The target is a BLUF domain-containing protein from Sphingomonadales: MLQIVYISTATGTVDTAAILTTSRRNNARDGLTGLLYTNGKRFLQVLEGDIANVERALGRIDADPRHRAMVVLSSRDVNAREFGGWAMAERVAGDDGDAFVARVRALVAQASPSVRATFDGFVQLHRAA

The starting binder is an antibody Fv: VH: EVQLVESGGGLVQPGGSLRLSCAASGFTVSGYMMHWVRQAPGKGLEWVGLIDLESGILIYDPKFQDRATISADNSKNTAYLQMNSLRAEDTAVYYCARFDKGKFDYWGQGTLVTVSS VL: DIQMTQSPSSLSASVGDRVTITCRASRDVKIFLNWYQQKPGKAPKVLIYYADTLAEGVPSRFSGSGSGTDYTLTISSLQPEDFATYYCLQHFLSPWTFGQGTKVEIK

In silico complex, binder last:
């Protein structure tokens, strides 16, 4: 199965609860698991599942006018779900948010210096909120 | 009307530096992914990197990471590419391009950089 | 890095011919695959994005297909204005990478 980590940016004021509700419905339908970590403007998301369903979800996300500037930080083939207990949970900065960020940092550790710096800048903005 | 105009190309000696500008009109640079793509004479297109100011994104091809700096100035509606330690293989036409909704929808005309002793 | 290999590197064809250009990625690019046309002395122009979506204003004789690692650009009836070099681009993972290009010459 495919595991994707990506970031995106809101194009205006977004209703995070509505995005999360829609994402949970779509992911449950498509057998996807993952986590959304956001401060309402910048989004970090992990998606796991069957390759075709993850690809379809990425297409919907990239086409959604409510956010833009999607950047894939990590793409891996995995044998088992690593985020399966987090069926599209919303996380804000805090205890579980820090654990999620640490897990994602490990996934992007092998990325280029500028991709890692982009992730680190994202985390820094969330902590300042 | 959306337009992108590159400038700052020219003849540079090996080891030299250049700053290229990409002046935008018809949209605000800070709200888009702005990319630099180059093309050596008779060769293919090569991606250099991107900036998106609002998103806080700044990503390079690793081969340029140590000697390229991409930046943007929202007050001048302009993106920049600074290249240092230039070599003969850096001779190319340099394009800026806006990426939006899954595609490079607008490109500048390109500016030629020639690295020669 | 994801390598993009185009075939053929060049071709000659007559007006009215069906032309097929292929692009193979070293890894799955998840349909984040675009096709660009470049005429001599000009900036590139998008033809196809998301593997098969025709860009606005592009003639319907152009089409894209494929998934995973294998993608195809087709020109159903070659026209004189289609003399150009064609590039595929993957924009799935950074660094974003172009194919080496396919030069189409009109006989």
């Amino acid at each position: 199965m495919l595991q994707i980590v990506y970031i995106s940016t809101a194009t205006g004021t977004v209703d995070t609860a509505a995005i999360l509700t829609t994402s949970r419905r779509n992911n449950a339908r498509d057998g996807l698991t993952g986590l959304l970590y956001t401060n309402g403007k910048r989004f970090l998301q992990v998606l796991e599942g069957d390759i075709a369903n993850v690809e379809r979800a990425l297409g919907r996300i990239d086409a959604d006018p409510r956010h833009r500037a999607m950047v894939v930080l990590s793409s891996r083939d995995v044998n088992a779900r690593e985020f399966g207990g987090w069926a599209m949970a919303e996380r804000v900065a805090g205890d579980d948010g820090d654990a999620f960020v640490a897990r994602v940092r490990a996934l992007v550790a092998q990325a280029s210096p500028s991709v890692r710096a982009t992730f680190d800048g994202f985390v820094q903005l969330h902590r300042a909120a | 009307e959306v337009q992108l105009v590159e400038s700052g190309g020219g003849l540079v000696q090996p080891g030299g530096s250049l700053r290229l500008s990409c002046a935008a009109s018809g949209f605000t640079v800070s709200g888009y992914m702005m990319h630099w793509v180059r093309q050596a004479p008779g060769k293919g297109l090569e991606w250099v990197g991107l900036i998106d100011l609002e998103s806080g994104i700044l990503i390079y091809d690793p081969k340029f990471q140590d000697r390229a700096t991409i930046s943007a100035d929202n007050s001048k509606n302009t993106a920049y590419l600074q290249m240092n330690s230039l070599r003969a293989e850096d001779t190319a036409v340099y394009y800026c391009a806006r990426f939006d909704k899954g595609k490079f929808d607008y490109w500048g005309q390109g500016t030629l950089v020639t690295v020669s002793s | 890095d994801i390598q993009m290999t185009q075939s053929p590197s060049s071709l000659s064809a007559s007006v009215g011919d069906r032309v097929t250009i292929t692009c193979r990625a070293s890894r799955d690019v998840k349909i984040f695959l675009n096709w660009y046309q470049q005429k001599p002395g000009k900036a590139p122009k998008v033809l196809i994005y998301y593997a098969d979506t025709l860009a606005e204003g592009v003639p319907s004789r152009f089409s894209g297909s494929g998934s995973g690692t294998d993608y195809t650009l087709t020109i159903s009836s070659l026209q004189p204005e289609d003399f150009a070099t064609y590039y595929c681009l993957q924009h799935f993972l950074s660094p974003w990478t172009f194919g080496q290009g396919t030069k189409v010459e009109i006989k």

The site spans target helices (Ile51 to Ala63, Pro113 to Thr118), strands (including Leu2, Thr9, Arg42 and Val71 to Ser75) and loop residues such as Arg68 and Ala69. Numbering is sequential along each chain. Binder residues are marked heavy or light, and unmarked ones are the target's. All structures and binding changes are computed, not measured. Each mutant is built from and compared with the incumbent, the best design so far.

True or false: heavy serine 55 to leucine, with light aspartate 28 to alanine, would boost predicted affinity.

Prediction: False; it drops sharply. The model cannot place this mutant reliably. Heavy Ser55, in CDR-H2, hydrogen-bonds to Thr9 and Arg68, and leucine may be too bulky there. Removing light Asp28's charge near Glu55 should ease repulsion, but any benefit is hidden.

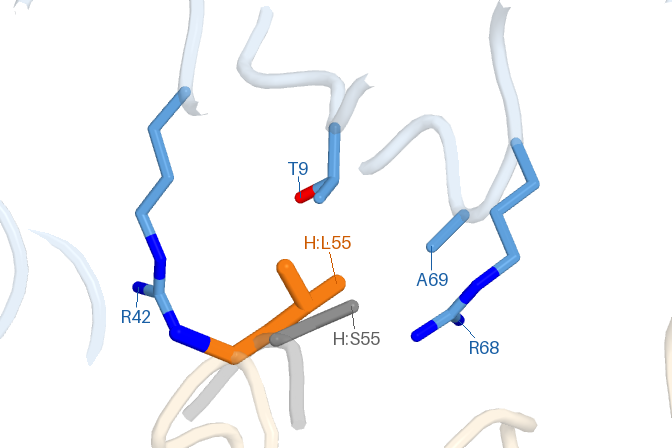
Heavy serine 55 to leucine near Thr9, Arg42 and Arg68, with the old side chain gray, the new orange and target residues blue. Here and below, any dashes link polar atoms that lie close in one sampled model; the text goes by what most predictions agree on, which may be fewer bonds.

Is the mutant with heavy leucine 58 to histidine and heavy glycine 102 to histidine worth synthesizing for tighter binding?

Prediction: No, it probably binds far worse. Its position on the target is uncertain. In the incumbent, heavy Leu58 makes a backbone hydrogen bond to Thr118, and heavy Gly102 in CDR-H3 grazes Asp62, where a ring might not fit.

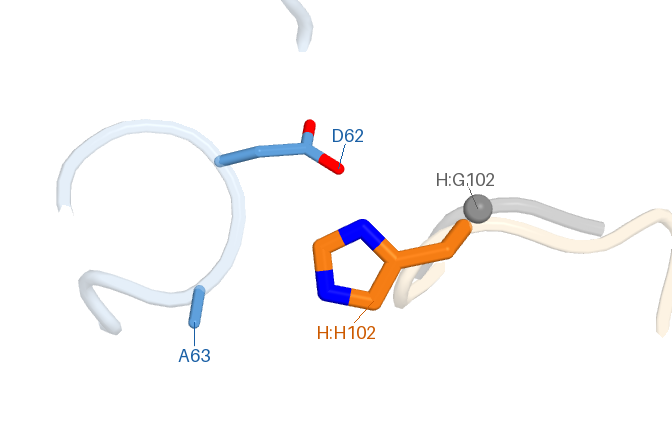
Heavy glycine 102 to histidine beside Asp62 and Ala63.

Does heavy glutamate 54 to glutamine, with light aspartate 28 to serine, hurt predicted binding?

Prediction: Yes, badly. No dependable complex emerges. Heavy Glu54 forms a salt bridge with Arg68 that neutral glutamine cannot, a loss that may outweigh any relief from neutralizing light Asp28.

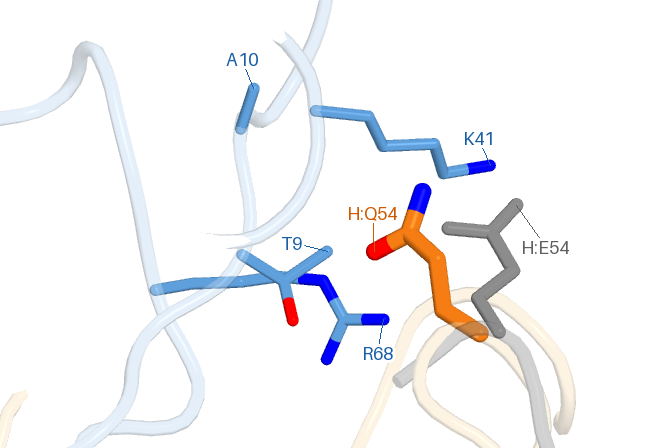
Heavy glutamate 54 to glutamine, overlaid on the incumbent's pose, near Thr9, Lys41 and Arg68.

True or false: heavy tyrosine 32 to tryptophan, with heavy aspartate 52 to serine, would raise computed affinity.

Prediction: False; it falls steeply. The binding geometry becomes uncertain. Heavy Tyr32 only brushes Arg68, whereas heavy Asp52 forms a second salt bridge to it, so the lost charge is the likelier cause.

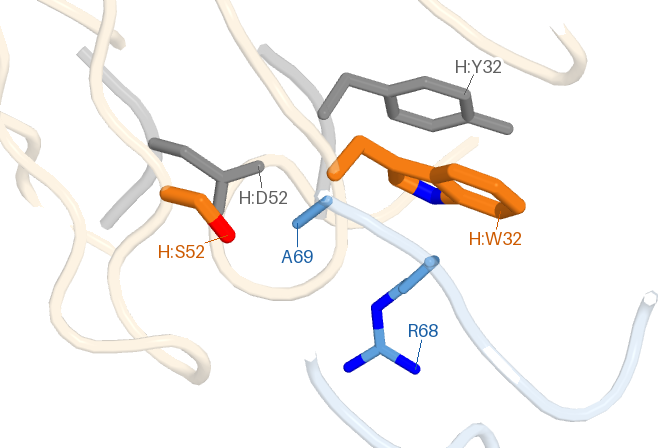
Heavy aspartate 52 to serine and heavy tyrosine 32 to tryptophan beside Arg68 and Ala69.

Is heavy serine 55 to alanine, with light phenylalanine 92 to leucine, worth making for a tighter binder?

Prediction: Yes, binding likely improves. Heavy Ala55 gives up the hydroxyl's hydrogen bonds but rests against Thr9 and keeps the backbone bond to Arg42. Given the earlier leucine, small size may matter more here than polarity. Light Leu92, in CDR-L3, loses Ile4 but retains Val72 and Ser75. Nearby, light Arg27 gains a hydrogen bond to the Ser75 backbone, and light Ile31 meets Glu55. Both replacements join the incumbent, their separate contributions unknown.

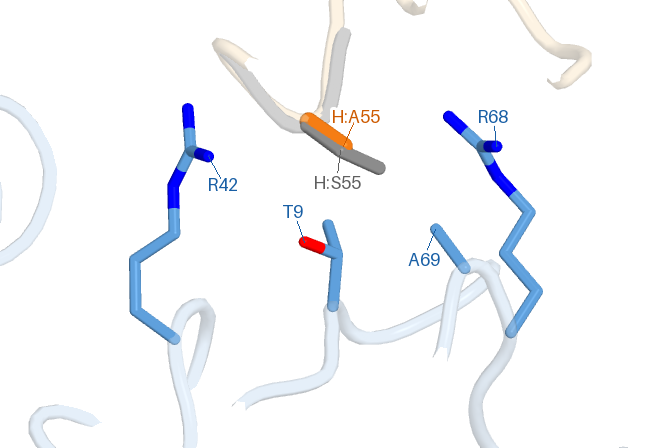
Heavy serine 55 to alanine near Thr9, Arg42 and Arg68.

Does heavy serine 30 to arginine, with heavy aspartate 52 to tyrosine, weaken modelled binding?

Prediction: Yes, severely. The model finds no convincing arrangement. Tyrosine removes a salt bridge to Arg68, while heavy Arg30 adds positive charge at a position that skims the same arginine. Either could be costly.

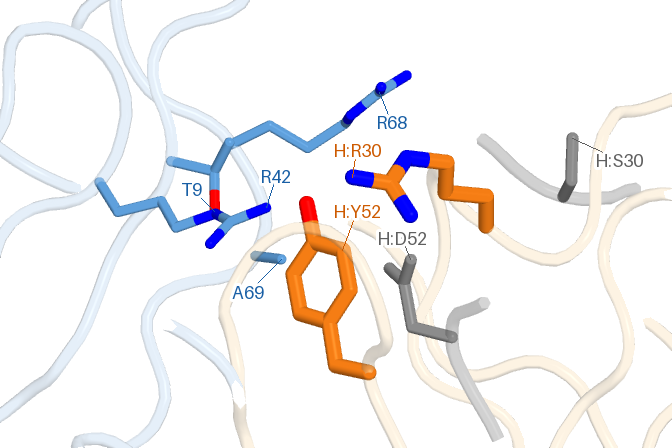
Heavy aspartate 52 to tyrosine and heavy serine 30 to arginine near Arg42 and Arg68.

True or false: light lysine 30 to phenylalanine, with light tryptophan 96 to tyrosine, would boost predicted affinity.

Prediction: True, it goes up. Light Lys30, in CDR-L1, lies against Leu2 and Glu55 and forms a salt bridge with Asp77. Phenylalanine forfeits the bridge, keeps the other contacts and adds Ile51, suggesting that this patch rewards hydrophobic bulk. Light Asp28 also no longer sits close to Glu55. Light position 96 has no lasting target contact either way, though an indirect effect is possible. Both replacements carry forward.

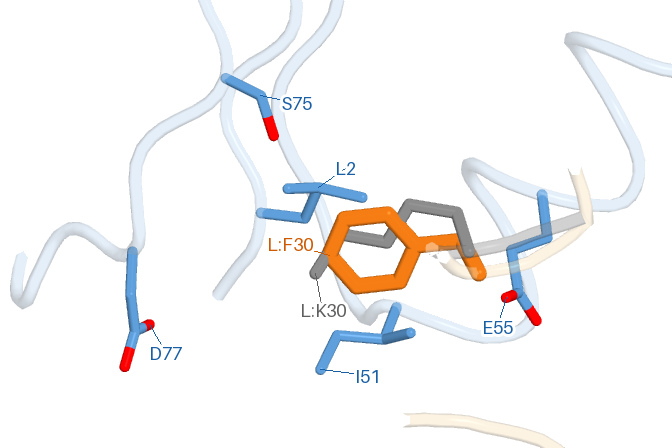
Light lysine 30 to phenylalanine among Leu2, Ile51, Glu55 and Asp77.

Is heavy glutamate 54 to serine, with heavy isoleucine 57 to leucine, worth synthesizing for stronger binding?

Prediction: No, it probably binds much more weakly. Heavy Ser54 keeps a backbone bond to Arg42 but offers Arg68 only a hydrogen bond in place of a salt bridge. Heavy position 57 shifts from Thr118 to Val71, heavy Leu58 loses its bond to Thr118, and heavy Ile59 leaves Val115. CDR-H2 appears loosened at both ends.

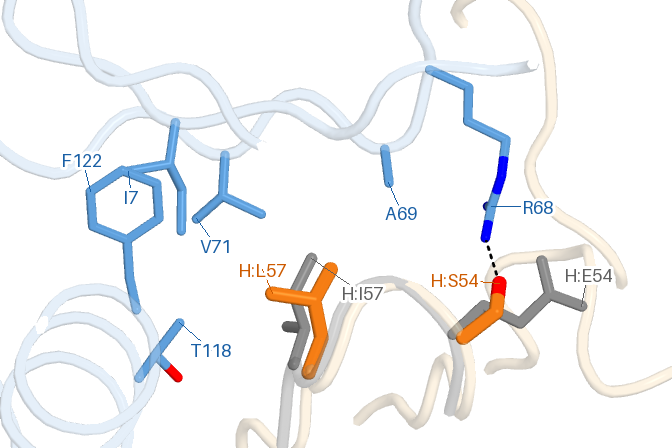
Heavy glutamate 54 to serine and heavy isoleucine 57 to leucine near Arg68, Val71 and Thr118.

Does heavy glycine 31 to tyrosine, with light leucine 92 to glutamine, hurt predicted binding?

Prediction: Yes, it weakens. Heavy Tyr31 preserves the backbone hydrogen bond to Arg68. Light Gln92 hydrogen-bonds to Ser75 but gives up leucine's fit against Val72 and Ser75, plausibly a poor trade beside a nonpolar valine.

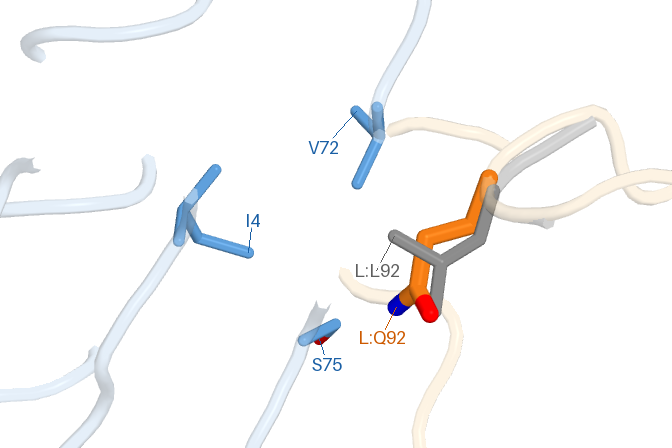
Light leucine 92 to glutamine near Ile4, Val72 and Ser75.

True or false: light phenylalanine 30 to leucine, with light serine 94 to tryptophan, would improve computed affinity.

Prediction: False; it drops a long way. Light Leu30 touches the same residues as the ring, though light Asp28 is again near Glu55. Light Trp94 covers Val71 and Val115, where serine hardly reached Val115. However, heavy Ile59 loses Val115 and heavy Leu58 loses Thr118, so the tryptophan may be displacing CDR-H2.

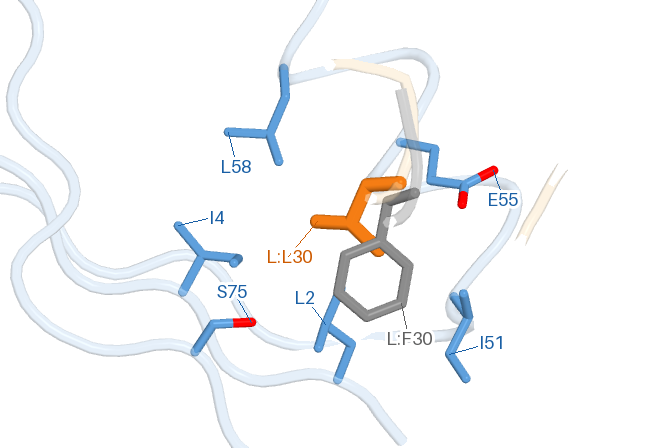
Light phenylalanine 30 to leucine near Leu2, Ile51 and Glu55.

Is heavy aspartate 52 to arginine, with light arginine 27 to lysine, worth making if the goal is tighter binding?

Prediction: No, far weaker binding is expected. The mutant has no reliable placement. Heavy Arg52 would confront Arg68 with its own charge, and lysine may not reproduce light Arg27's hydrogen bonds to Ser75.

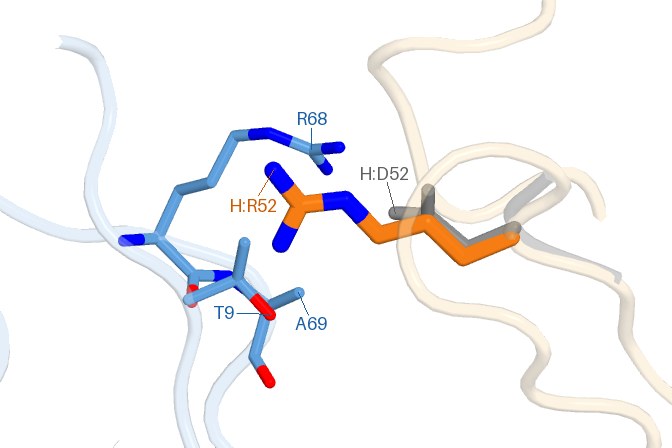
Heavy aspartate 52 to arginine, overlaid on the incumbent's pose, near Thr9, Arg68 and Ala69.

Does light arginine 27 to glycine, with light leucine 92 to threonine, harm modelled binding?

Prediction: Yes, greatly. Glycine loses the hydrogen bonds to Ser75, and the shorter threonine scarcely reaches Val72. Light Phe30 also loses Ile51, and light Asp28 nears Glu55. New contacts with Ala69 and Asp62 apparently cannot offset the weakened hold on this strand.

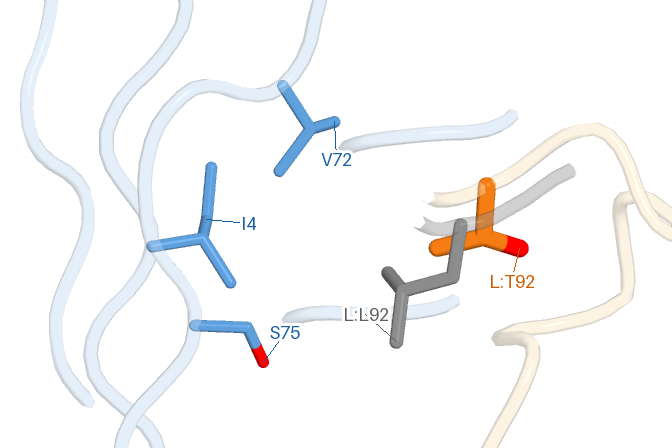
Light leucine 92 to threonine near Ile4, Val72 and Ser75.

True or false: heavy methionine 33 to leucine, with light tyrosine 50 to phenylalanine, would boost predicted affinity.

Prediction: True, it rises. Heavy Leu33, in CDR-H1, keeps the nonpolar contact with Ala69. Light Phe50, in CDR-L2, still lies against Asp62 but lacks tyrosine's hydrogen bond, and heavy Ile57 picks up Ile7. These contacts do not clearly explain the gain, though less flexible leucine may help. Both replacements enter the incumbent.

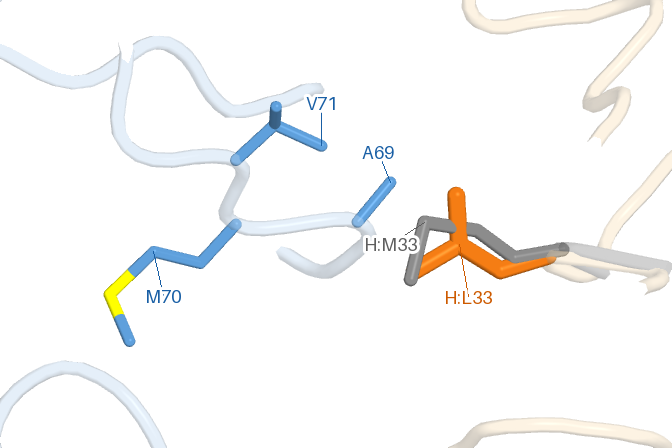
Heavy methionine 33 to leucine beside Ala69, Met70 and Val71.

Is heavy tyrosine 32 to aspartate, with light phenylalanine 30 to leucine, worth synthesizing for higher affinity?

Prediction: No, it probably binds worse. Heavy Asp32 stays at the fringe of Arg68 and forms no salt bridge. Light Leu30 exchanges Ile51 for Ile4, light Ile31 loses a backbone bond to Glu55 and contact with Leu58, and light Asp28 approaches Glu55. The larger ring may hold CDR-L1 in place better.

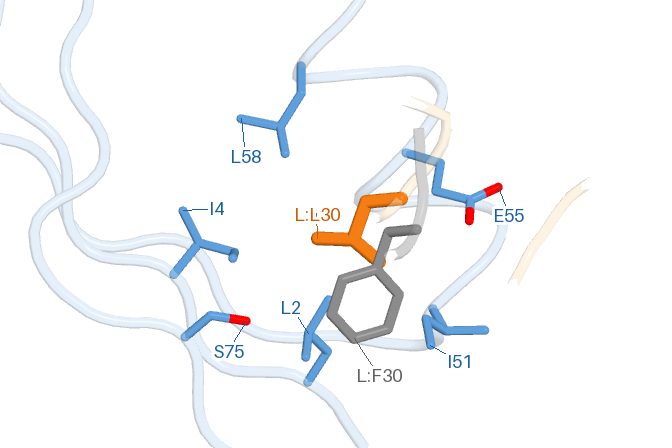
Light phenylalanine 30 to leucine among Leu2, Ile4, Ile51 and Glu55.

Does heavy leucine 33 to arginine, with light arginine 27 to tyrosine, hurt computed binding?

Prediction: Yes, considerably. The model cannot settle on a complex. Heavy Arg33 would bring a long, charged side chain to nonpolar Ala69, next to Arg68, while tyrosine removes the guanidinium group that suits Ser75.

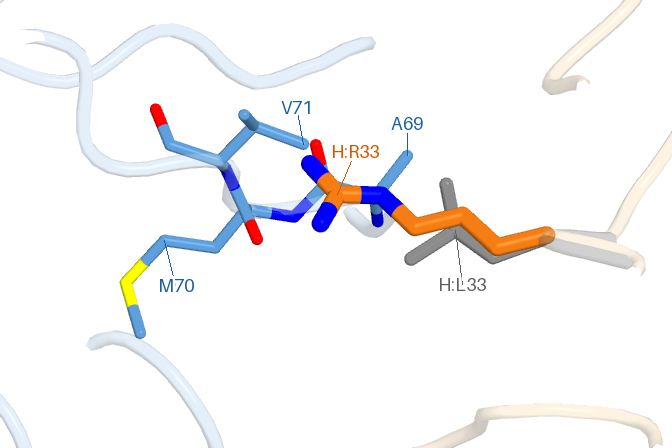
Heavy leucine 33 to arginine, overlaid on the incumbent's pose, near Ala69, Met70 and Val71.

True or false: heavy leucine 58 to asparagine, with light serine 94 to alanine, would increase predicted affinity.

Prediction: False; it falls sharply. No trustworthy pose results, and the old contacts do not say why. Heavy Leu58 bonds to Thr118 through its backbone, and light Ser94 only grazes Val115. Since the histidine mutant also fared badly, leucine may support the loop's shape.

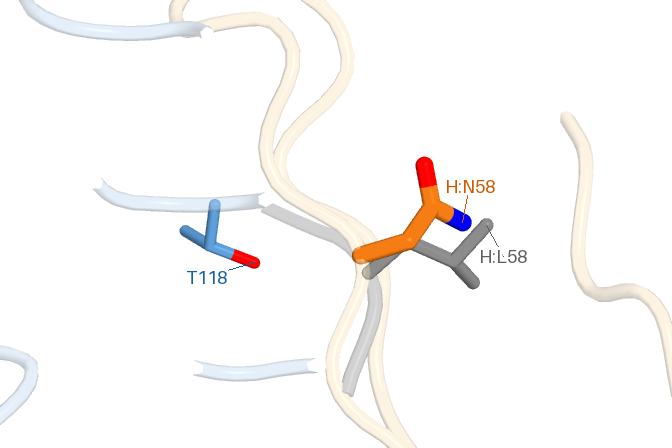
Heavy leucine 58 to asparagine beside Thr118.

The best design carries heavy Leu33 and Ala55 with light Phe30, Phe50, Leu92 and Tyr96. Its interface is confidently modelled, and it is predicted to bind far better than the start.

Its sequence is: VH: EVQLVESGGGLVQPGGSLRLSCAASGFTVSGYLMHWVRQAPGKGLEWVGLIDLEAGILIYDPKFQDRATISADNSKNTAYLQMNSLRAEDTAVYYCARFDKGKFDYWGQGTLVTVSS VL: DIQMTQSPSSLSASVGDRVTITCRASRDVFIFLNWYQQKPGKAPKVLIYFADTLAEGVPSRFSGSGSGTDYTLTISSLQPEDFATYYCLQHLLSPYTFGQGTKVEIK

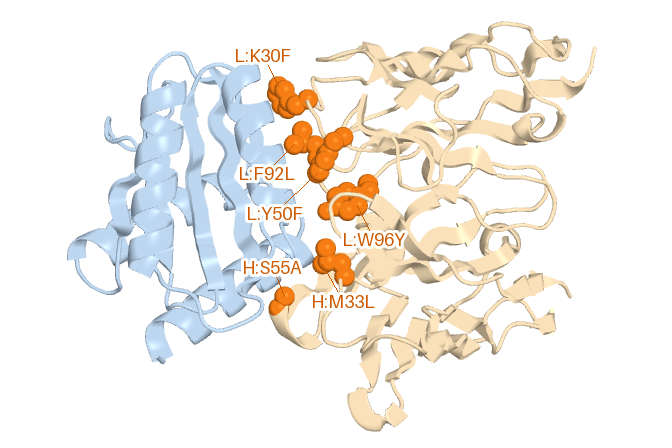
The final complex, with the target pale blue, the binder pale orange and side chains changed from the start as orange spheres.

Because replacements came in pairs, lessons about single positions are inferences. The predictions favor acidic side chains at heavy 52 and 54 to hold Arg68, a small one at heavy 55 against Thr9, and leucine at heavy 33 against Ala69. They favor keeping heavy Ile57, Leu58 and Ile59 along Ile7, Thr118 and Val115. On the light chain they favor phenylalanine at 30 for Leu2 and Ile51, phenylalanine at 50 against Asp62, leucine at 92 against Val72, and arginine at 27 to bond with Ser75.

They disfavor removing either acid, adding positive charge near Arg68, bulk at heavy 55 or light 94, and polar residues at heavy 58 or light 92. Overall, this target appears to want charge pairing at Arg68 and well-fitted hydrophobic side chains across much of the remaining site.